User: How can a nanobody grip a surface where nonpolar side chains lie among acidic groups and exposed loop backbone? That is the problem at this site on a Holliday junction resolvase from Actinomycetes.

The target sequence is: MGNSAKNKGDRFEREAVTALVELLPEFAVENPMRMLGAGRKDDIGDLSVLPDTAVQVRAKKDMGQAIRSSAEDSVKQAANGRVPYALGMVPILGTRANQVRWLACTALDAWPGGMDPVAEFAIVSKALAWVRDDAGPHGYRPWQRLERVGLLRGPGYPALIAPLEAWTDAYRRMSEADTLLAA

The starting nanobody is: QLQLVESGGGLVQPGGSLRLSCEASGFSVEYYSMGWYRQAPGKQRELVAFINHLGITIYADSVKGRFTISRDNAKNTVYLQMNSLRPEDTAIYYCAKPRGLWPGARTLRYAYWGKGTPVTVSS

The predicted pose of the binder on its target:
């Protein structure tokens, strides 16, 4: 790929940092940034934002590949980083230029606090239509349904999919519960 | 209903071998991290071995090179092969389904545990 593809990937990584900091400001490290990989022999993810979570950002026209590979590669990165959580972040391509909507893509055991999916799909376009389901005149109603987690089944790596806000809400609730129990 | 059933424990002489099995029901081990933990009398439960669903493994330093965790997805079973056993390996061994990709307190808070299988290493 040429410099144009690298520049698009770099931009989405910066936007992913912003999205996580806006949704989870109290859990972000002091200097949230893209993980540039300097000084490490292994891959621990694309972002330095949440200290207990490896994040793989994947922006590709092939949404099925992006979903599945971001979920799978983030698990490998979590193992390298010795962290319990792994998050794939996939932007919804083709949306309005001033808004990026993020899909959270995770392994079955990487959802904070655990979550049983409420729907299963073998076909990527149906899973995406389901996540993006617009039942109202404003076009973003699915992103308000924080409990709406789906499973994209095999063949290929199985992944939980949801709006990013569902993942960050689960992360916040789990982290707040842990604080109360530890006190 | 989730269930983890350990087997294969027993009495063995130092230097001997045992293979522990953990048969899972109610979920597929293919998609989840699994672990073996042990607890000796009067001691805290400790990690022995951990395997994520991609086959990446983690071992306690005290068992590295002697123990091997593995998985058979067709049998929905996780194994712990224990070689060169020592008296300090004496413990009750527990299979666990933790919630997360790395062993730690948060991932164990919501873990499912088996009932354990005792292992005694003695002359």
């Amino acid at each position: 790929m040429g410099n144009s593809a690298k520049n698009k990937g770099d931009r989405f990584e910066r936007e992913a940092v912003t999205a996580l900091v806006e949704l989870l400001p109290e859990f972000a490290v002091e200097n949230p940034m893209r993980m540039l990989g300097a000084g490490r022999k292994d891959d621990i993810g694309d972002l330095s934002v949440l200290p207990d979570t490896a994040v793989q950002v994947r922006a590709k026209k092939d949404m099925g590949q992006a979903i599945r590979s971001s979920a799978e590669d983030s698990v490998k990165q979590a193992a390298n980083g010795r962290v319990p959580y792994a998050l794939g972040m996939v932007p919804i391509l083709g949306t309005r230029a001033n808004q990026v909507r993020w899909l959270a893509c995770t392994a079955l055991d990487a959802w904070p606090g655990g979550m049983d999916p409420v729907a299963e799909f073998a076909i990527v376009s149906k899973a995406l239509a389901w996540v993006r389901d617009d039942a109202g005149p404003h076009g973003y109603r699915p992103w308000q349904r924080l409990e709406r987690v789906g499973l994209l089944r095999g063949p290929g790596y199985p992944a939980l999919i949801a709006p990013l806000e569902a993942w960050t809400d689960a992360y916040r609730r789990m982290s707040e519960a842990d604080t109360l129990l530890a006190a | 209903q989730l269930q983890l059933v350990e087997s294969g424990g027993g009495l063995v002489q130092p230097g001997g071998s045992l293979r522990l099995s953990c048969e899972a029901s109610g979920f597929s081990v293919e998609y989840y991290s699994m672990g073996w933990y042990r607890q000796a009398p009067g001691k805290q439960r400790e990690l022995v071995a951990f395997i994520n669903h991609l086959g990446i493994t983690i071992y306690a330093d005290s068992v590295k090179g002697r123990f091997t965790i593995s998985r058979d997805n067709a049998k929905n079973t996780v194994y712990l092969q224990m070689n060169s056993l020592r008296p300090e390996d004496t413990a009750i061994y527990y299979c666990a389904k933790p919630r997360g990709l790395w062993p730690g307190a948060r991932t164990l808070r919501y873990a499912y545990w088996g009932k354990g299988t005792p292992v005694t290493v003695s002359s």

Reply: It needs to cover the nonpolar patches while giving buried polar groups a partner. The structures and binding effects described here may be plausible, but all are computed, not measured. Replacements are always in the binder, and numbering runs sequentially along each chain, without an antibody scheme.

User: Is the starting binder improved by p.Tyr32Asn?

Reply: It appears not; predicted binding worsens. Tyr32 in the binder's CDR1 loop rests against target Leu108 and Asp109, which the smaller asparagine only grazes. Binder His53 and Gly100 gain hydrogen bonds to target Asp109, but binder Tyr31 loses touch with target Leu108. The lost packing probably outweighs the new bonds.

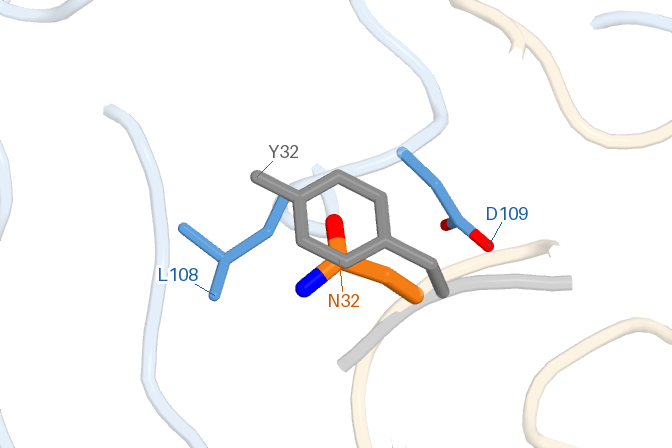
The site of p.Tyr32Asn, with the old side chain gray, the new one orange, and target Leu108 and Asp109 blue. Throughout, dashed lines are the polar contacts of just the one model drawn; the text counts only contacts that most of the models share.

User: Any binding penalty from p.Tyr31Arg?

Reply: Yes, a large predicted penalty. Tyr31 in CDR1 lies against target Leu108 and Pro158. The mutant has no reliable modelled position on the target, so its contacts are unknown, but a flexible, charged arginine seems a poor substitute for a ring on this nonpolar patch.

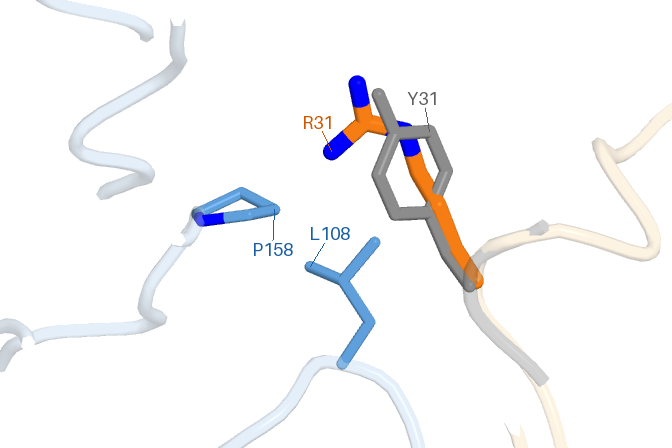
The replacement p.Tyr31Arg beside target Leu108 and Pro158.

User: Will the target be bound less tightly after p.Tyr32Leu + p.Arg109Gly?

Reply: Yes, far less tightly, by prediction, and no dependable complex emerges. The binder gives up the ring that covers target Leu108 and Asp109, along with a CDR3 arginine that forms a salt bridge to target Asp178 and touches Leu181. Either loss could be responsible.

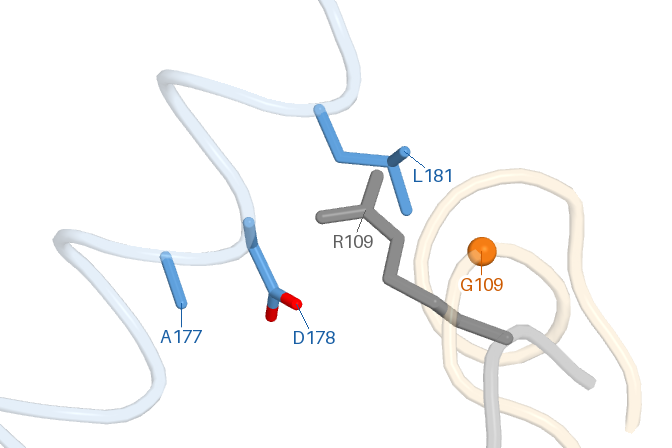
The replacement p.Arg109Gly with target Ala177, Asp178 and Leu181.

User: How does p.Arg99Pro change affinity for the target?

Reply: It is predicted to lower it sharply. Arg99 in CDR3 only brushes target Gly113 and Gly114, so its contacts hardly explain why the mutant cannot be placed with confidence. Proline restricts the backbone and removes an amide hydrogen, which may distort the loop.

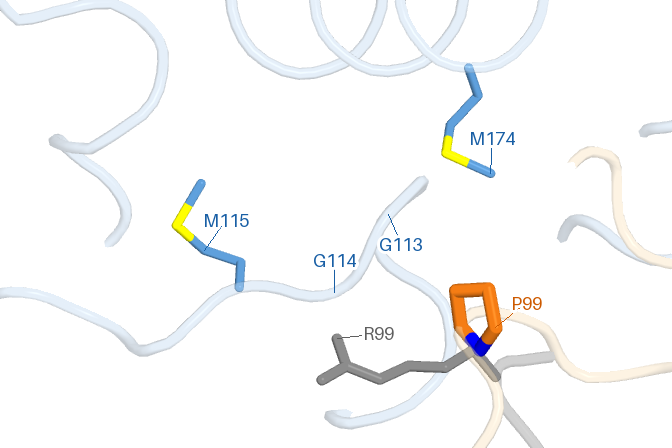
The replacement p.Arg99Pro near target Gly113, Gly114, Met115 and Met174.

User: Should I prioritize p.Gly100Ser + p.Arg106Met when choosing which binders to make?

Reply: No, deprioritize it; computed binding falls steeply, leaving the arrangement uncertain. Arg106 in CDR3 forms salt bridges with target Asp52 and Asp178, which neutral methionine cannot do. Binder Gly100 skims target Pro84 and Asp109, where a side chain might crowd the loop. This pair cannot separate the two effects.

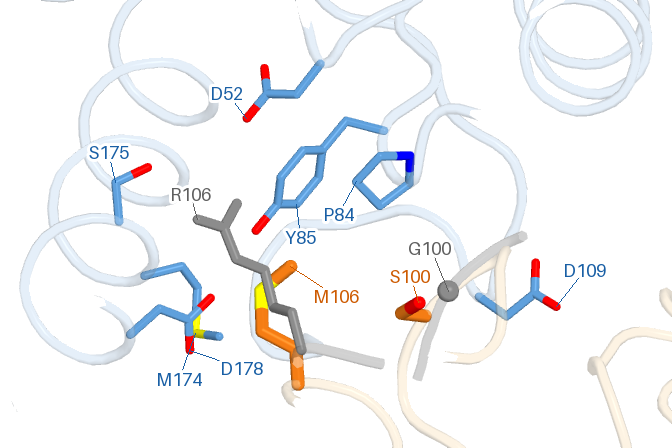
The replacements p.Gly100Ser + p.Arg106Met among target Asp52, Pro84, Tyr85, Asp109, Met174 and Asp178.

User: Is it correct to say that the p.Asn52Thr + p.His53Ser mutant outperforms the current lead?

Reply: No, it is predicted to underperform the lead, still the starting design. In CDR2, His53 lies against target Val75 and Tyr157 and hydrogen-bonds to the latter, whereas serine here scarcely reaches target Asp109 and Tyr157. Binder position 52 loses its faint contact with target Val75 and Ala79. Binder Leu101 also switches its backbone hydrogen bond from target Pro84 to Asp109, suggesting that CDR3 settles less favorably.

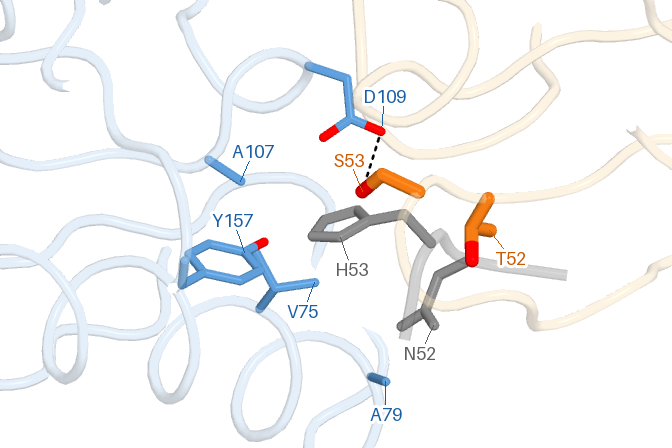
The replacements p.Asn52Thr + p.His53Ser with target Val75, Ala79, Asp109 and Tyr157.

User: Is the binder improved by p.Tyr31Ala + p.Ile56Phe?

Reply: Apparently not; modelled binding weakens. Alanine lacks the reach of the CDR1 tyrosine over target Leu108 and Pro158. In CDR2, Ile56 touches target Ala79, while the bulkier phenylalanine finds no lasting partner. The salt bridge from binder Arg109 to target Asp178 disappears too. Either replacement may contribute.

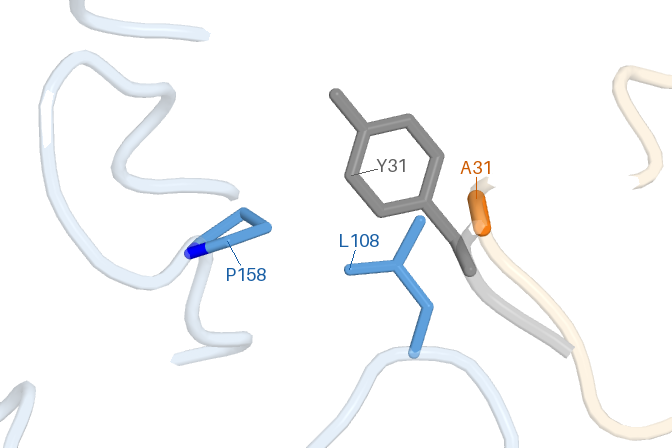
The replacement p.Tyr31Ala beside target Leu108 and Pro158.

User: Does p.Tyr32Leu + p.Gly100Pro carry a binding penalty?

Reply: Yes, a heavy one is predicted, with no trustworthy geometry for the complex. Leucine removes the CDR1 ring from target Leu108 and Asp109, and proline stiffens CDR3 next to target Pro84. Both mutants with Leu32 fare badly, as do both that replace Gly100, but each has a second change, so the blame stays unassigned.

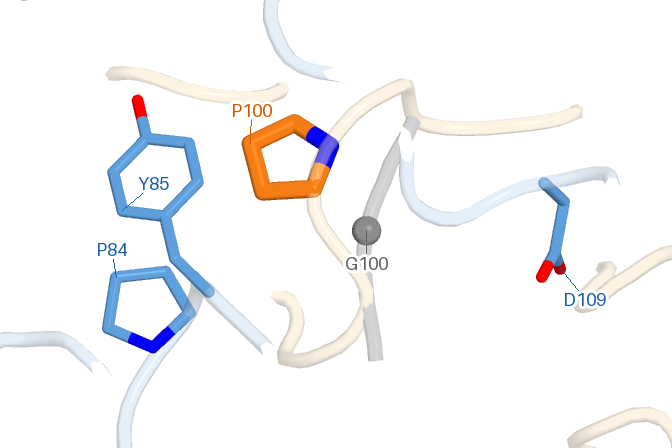
The replacement p.Gly100Pro near target Pro84, Tyr85 and Asp109.

User: Will the target be held less tightly after p.Leu101Asp + p.Arg109Phe?

Reply: Yes, much less tightly in the prediction, which settles on no clear binding mode. Leu101 in CDR3 nestles among target Val75, Pro84, Tyr85 and Ala86, where burying a carboxylate would probably be costly. Phenylalanine, meanwhile, cannot keep the arginine's salt bridge to target Asp178. Both look like chemical mismatches, though neither is tested alone.

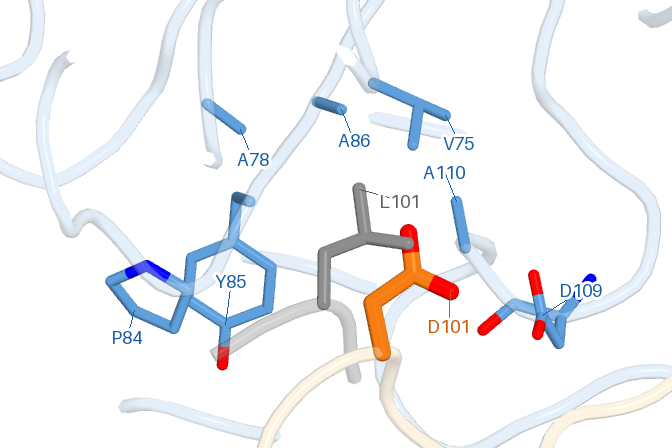
The replacement p.Leu101Asp among target Val75, Ala78, Pro84, Tyr85 and Ala86.

User: How does p.His53Ser alone change affinity?

Reply: It probably raises it, according to the prediction, and this mutant becomes the current lead. Serine gives up histidine's packing but keeps a hydrogen bond to target Tyr157. In CDR3, Gly100 gains a backbone hydrogen bond with target Asp109, Arg99 settles against target Gly114, and Leu101 reaches target Ala78. The smaller residue may let the neighboring loop seat more closely. The contrast with the earlier pair also suggests that p.Asn52Thr is harmful, at least alongside Ser53.

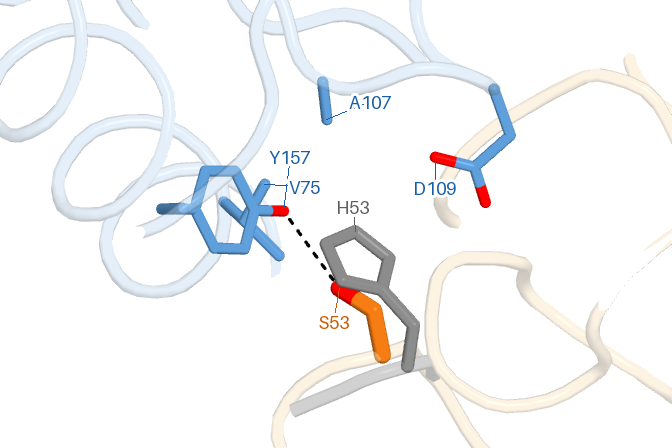
The replacement p.His53Ser with target Val75, Ala107, Asp109 and Tyr157.

User: Should I prioritize adding p.Tyr32Phe?

Reply: There is no particular reason to; expected binding is about the same, and the lead keeps Tyr32. Phenylalanine covers target Leu108 and Asp109 just as tyrosine does. Taken with the asparagine result, this implies that the ring matters here and the hydroxyl adds little.

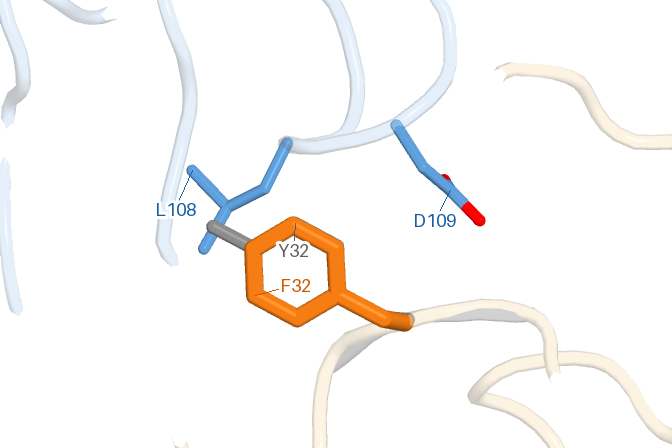
The replacement p.Tyr32Phe beside target Leu108 and Asp109.

User: Is it fair to say that p.Leu101Val + p.Trp102Phe outperforms the current lead?

Reply: Yes, it does in predicted binding, and both replacements are carried forward. These CDR3 side chains shrink but stay hydrophobic. Valine retains contact with target Val75 and Tyr85 and the backbone hydrogen bond to Pro84, while shedding others, including Ala78 and Ala86. Phenylalanine stays against target Arg82 and Val83 but leaves Ala79 and Pro84. Reduced contact does not explain a gain; an easier fit is possible, and neither replacement can be credited alone.

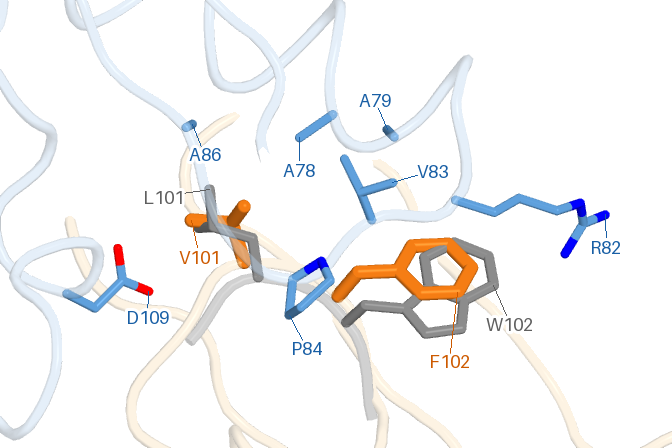
The replacements p.Leu101Val + p.Trp102Phe with target Ala78, Ala79, Arg82, Val83, Pro84 and Ala86.

User: Is this lead improved by p.Leu54Phe + p.Arg99Tyr?

Reply: It seems not; computed binding declines. In CDR2, phenylalanine keeps leucine's contacts with target Glu72 and Val75 but trades Lys76 for Tyr157. In CDR3, tyrosine touches target Gly113 as well as Gly114. Binder Ser53 rearranges its hydrogen bonds, and binder Val101 parts from target Tyr85. One or both rings may displace their neighbors, though the cause is unclear.

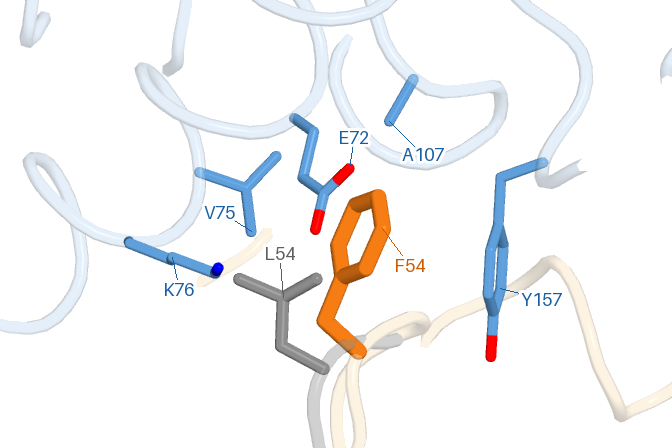
The replacement p.Leu54Phe near target Glu72, Val75, Lys76 and Tyr157.

User: Any penalty from p.Tyr31Phe + p.Val101Leu?

Reply: Yes, a predicted penalty. Phenylalanine in CDR1 meets the same target residues as tyrosine, now Leu108, Tyr157 and Pro158. Leucine regains its wider CDR3 footprint, including target Ala78, Ala86 and Ala110. More contact evidently need not mean a better design. The missing hydroxyl, the extra bulk or both could be at fault.

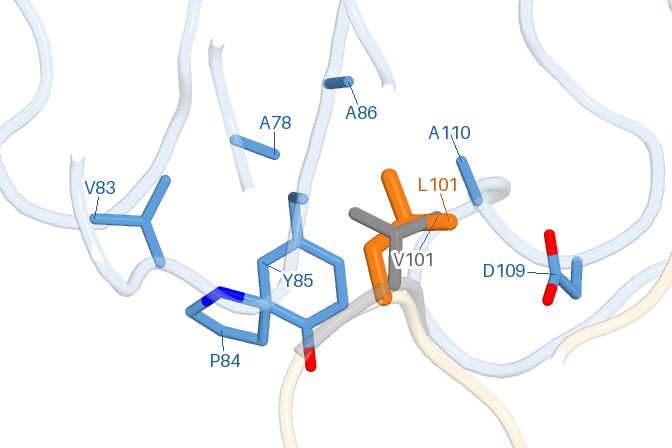
The replacement p.Val101Leu among target Ala78, Pro84, Tyr85, Ala86 and Ala110.

User: Will the target be bound less tightly after p.Ser33Lys + p.Arg99Gln?

Reply: Yes, it is expected to be bound far less tightly, and the mutant's placement is unresolved. Ser33 in CDR1 hydrogen-bonds to target Asp109 through both backbone and side chain. Lysine offers a complementary charge but may be too long for that geometry. Glutamine could also disturb the contact of binder Arg99 with target Gly114.

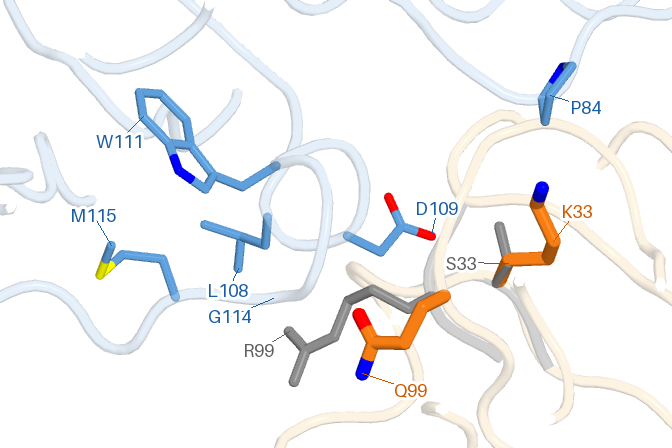
The replacements p.Ser33Lys + p.Arg99Gln, laid onto the current lead's pose, with target Pro84, Leu108, Asp109, Trp111, Gly114 and Met115.

User: What does p.Ile58Val + p.Gly104Thr do to affinity?

Reply: It probably raises it, by prediction, and the mutant becomes the current lead. Position 58 in CDR2 makes no persistent contact with either side chain. In CDR3, threonine leans on target Pro84 where glycine has no stable partner. Binder Leu54 also picks up target Tyr157, and binder Phe102 reaches target Ala79. Threonine's added packing is a plausible explanation, but an indirect effect of valine cannot be excluded.

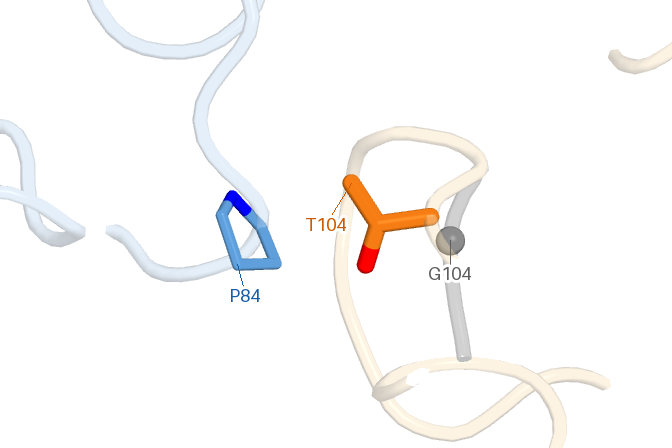
The replacement p.Gly104Thr beside target Pro84.

User: Which design is best overall?

Reply: The one carrying p.His53Ser + p.Ile58Val + p.Leu101Val + p.Trp102Phe + p.Gly104Thr. It is predicted to bind far better than the start, with a confidently modelled interface.

Its sequence is: QLQLVESGGGLVQPGGSLRLSCEASGFSVEYYSMGWYRQAPGKQRELVAFINSLGITVYADSVKGRFTISRDNAKNTVYLQMNSLRPEDTAIYYCAKPRGVFPTARTLRYAYWGKGTPVTVSS

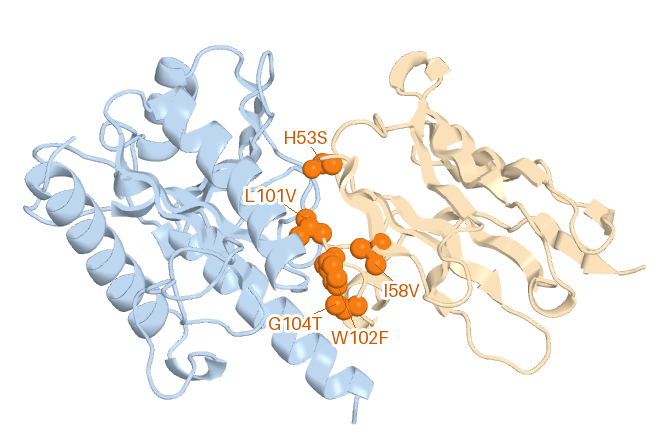
The whole final complex, with the target pale blue, the binder pale orange, and side chains that differ from the start as orange spheres.

User: So what does this target want from a binder?

Reply: In CDR1, the predictions favor aromatic rings at positions 31 and 32 over the target's Leu108 patch, with tyrosine the safer choice at 31, and a small hydrogen-bonding Ser33 facing target Asp109. In CDR2, they favor keeping Asn52, a small polar Ser53 for target Tyr157, and aliphatic Leu54 and Ile56 along the target helix from Glu72 to Ala79.

In CDR3, the favored design has backbone hydrogen bonds from Gly100 and Val101 to target Asp109 and Pro84, respectively. Moderately sized Val101, Phe102 and Thr104 cover the target from Arg82 to Tyr85, while binder Arg106 and Arg109 supply positive charge to the target's Asp52 and Asp178 patch.

The predictions argue against arginine at binder position 31, asparagine at 32 and proline at 99. Less certainly, since the evidence comes from paired replacements, they discourage charge at 101, added bulk at 33, 54 or 56, replacing Gly100, and removing either salt-bridging arginine.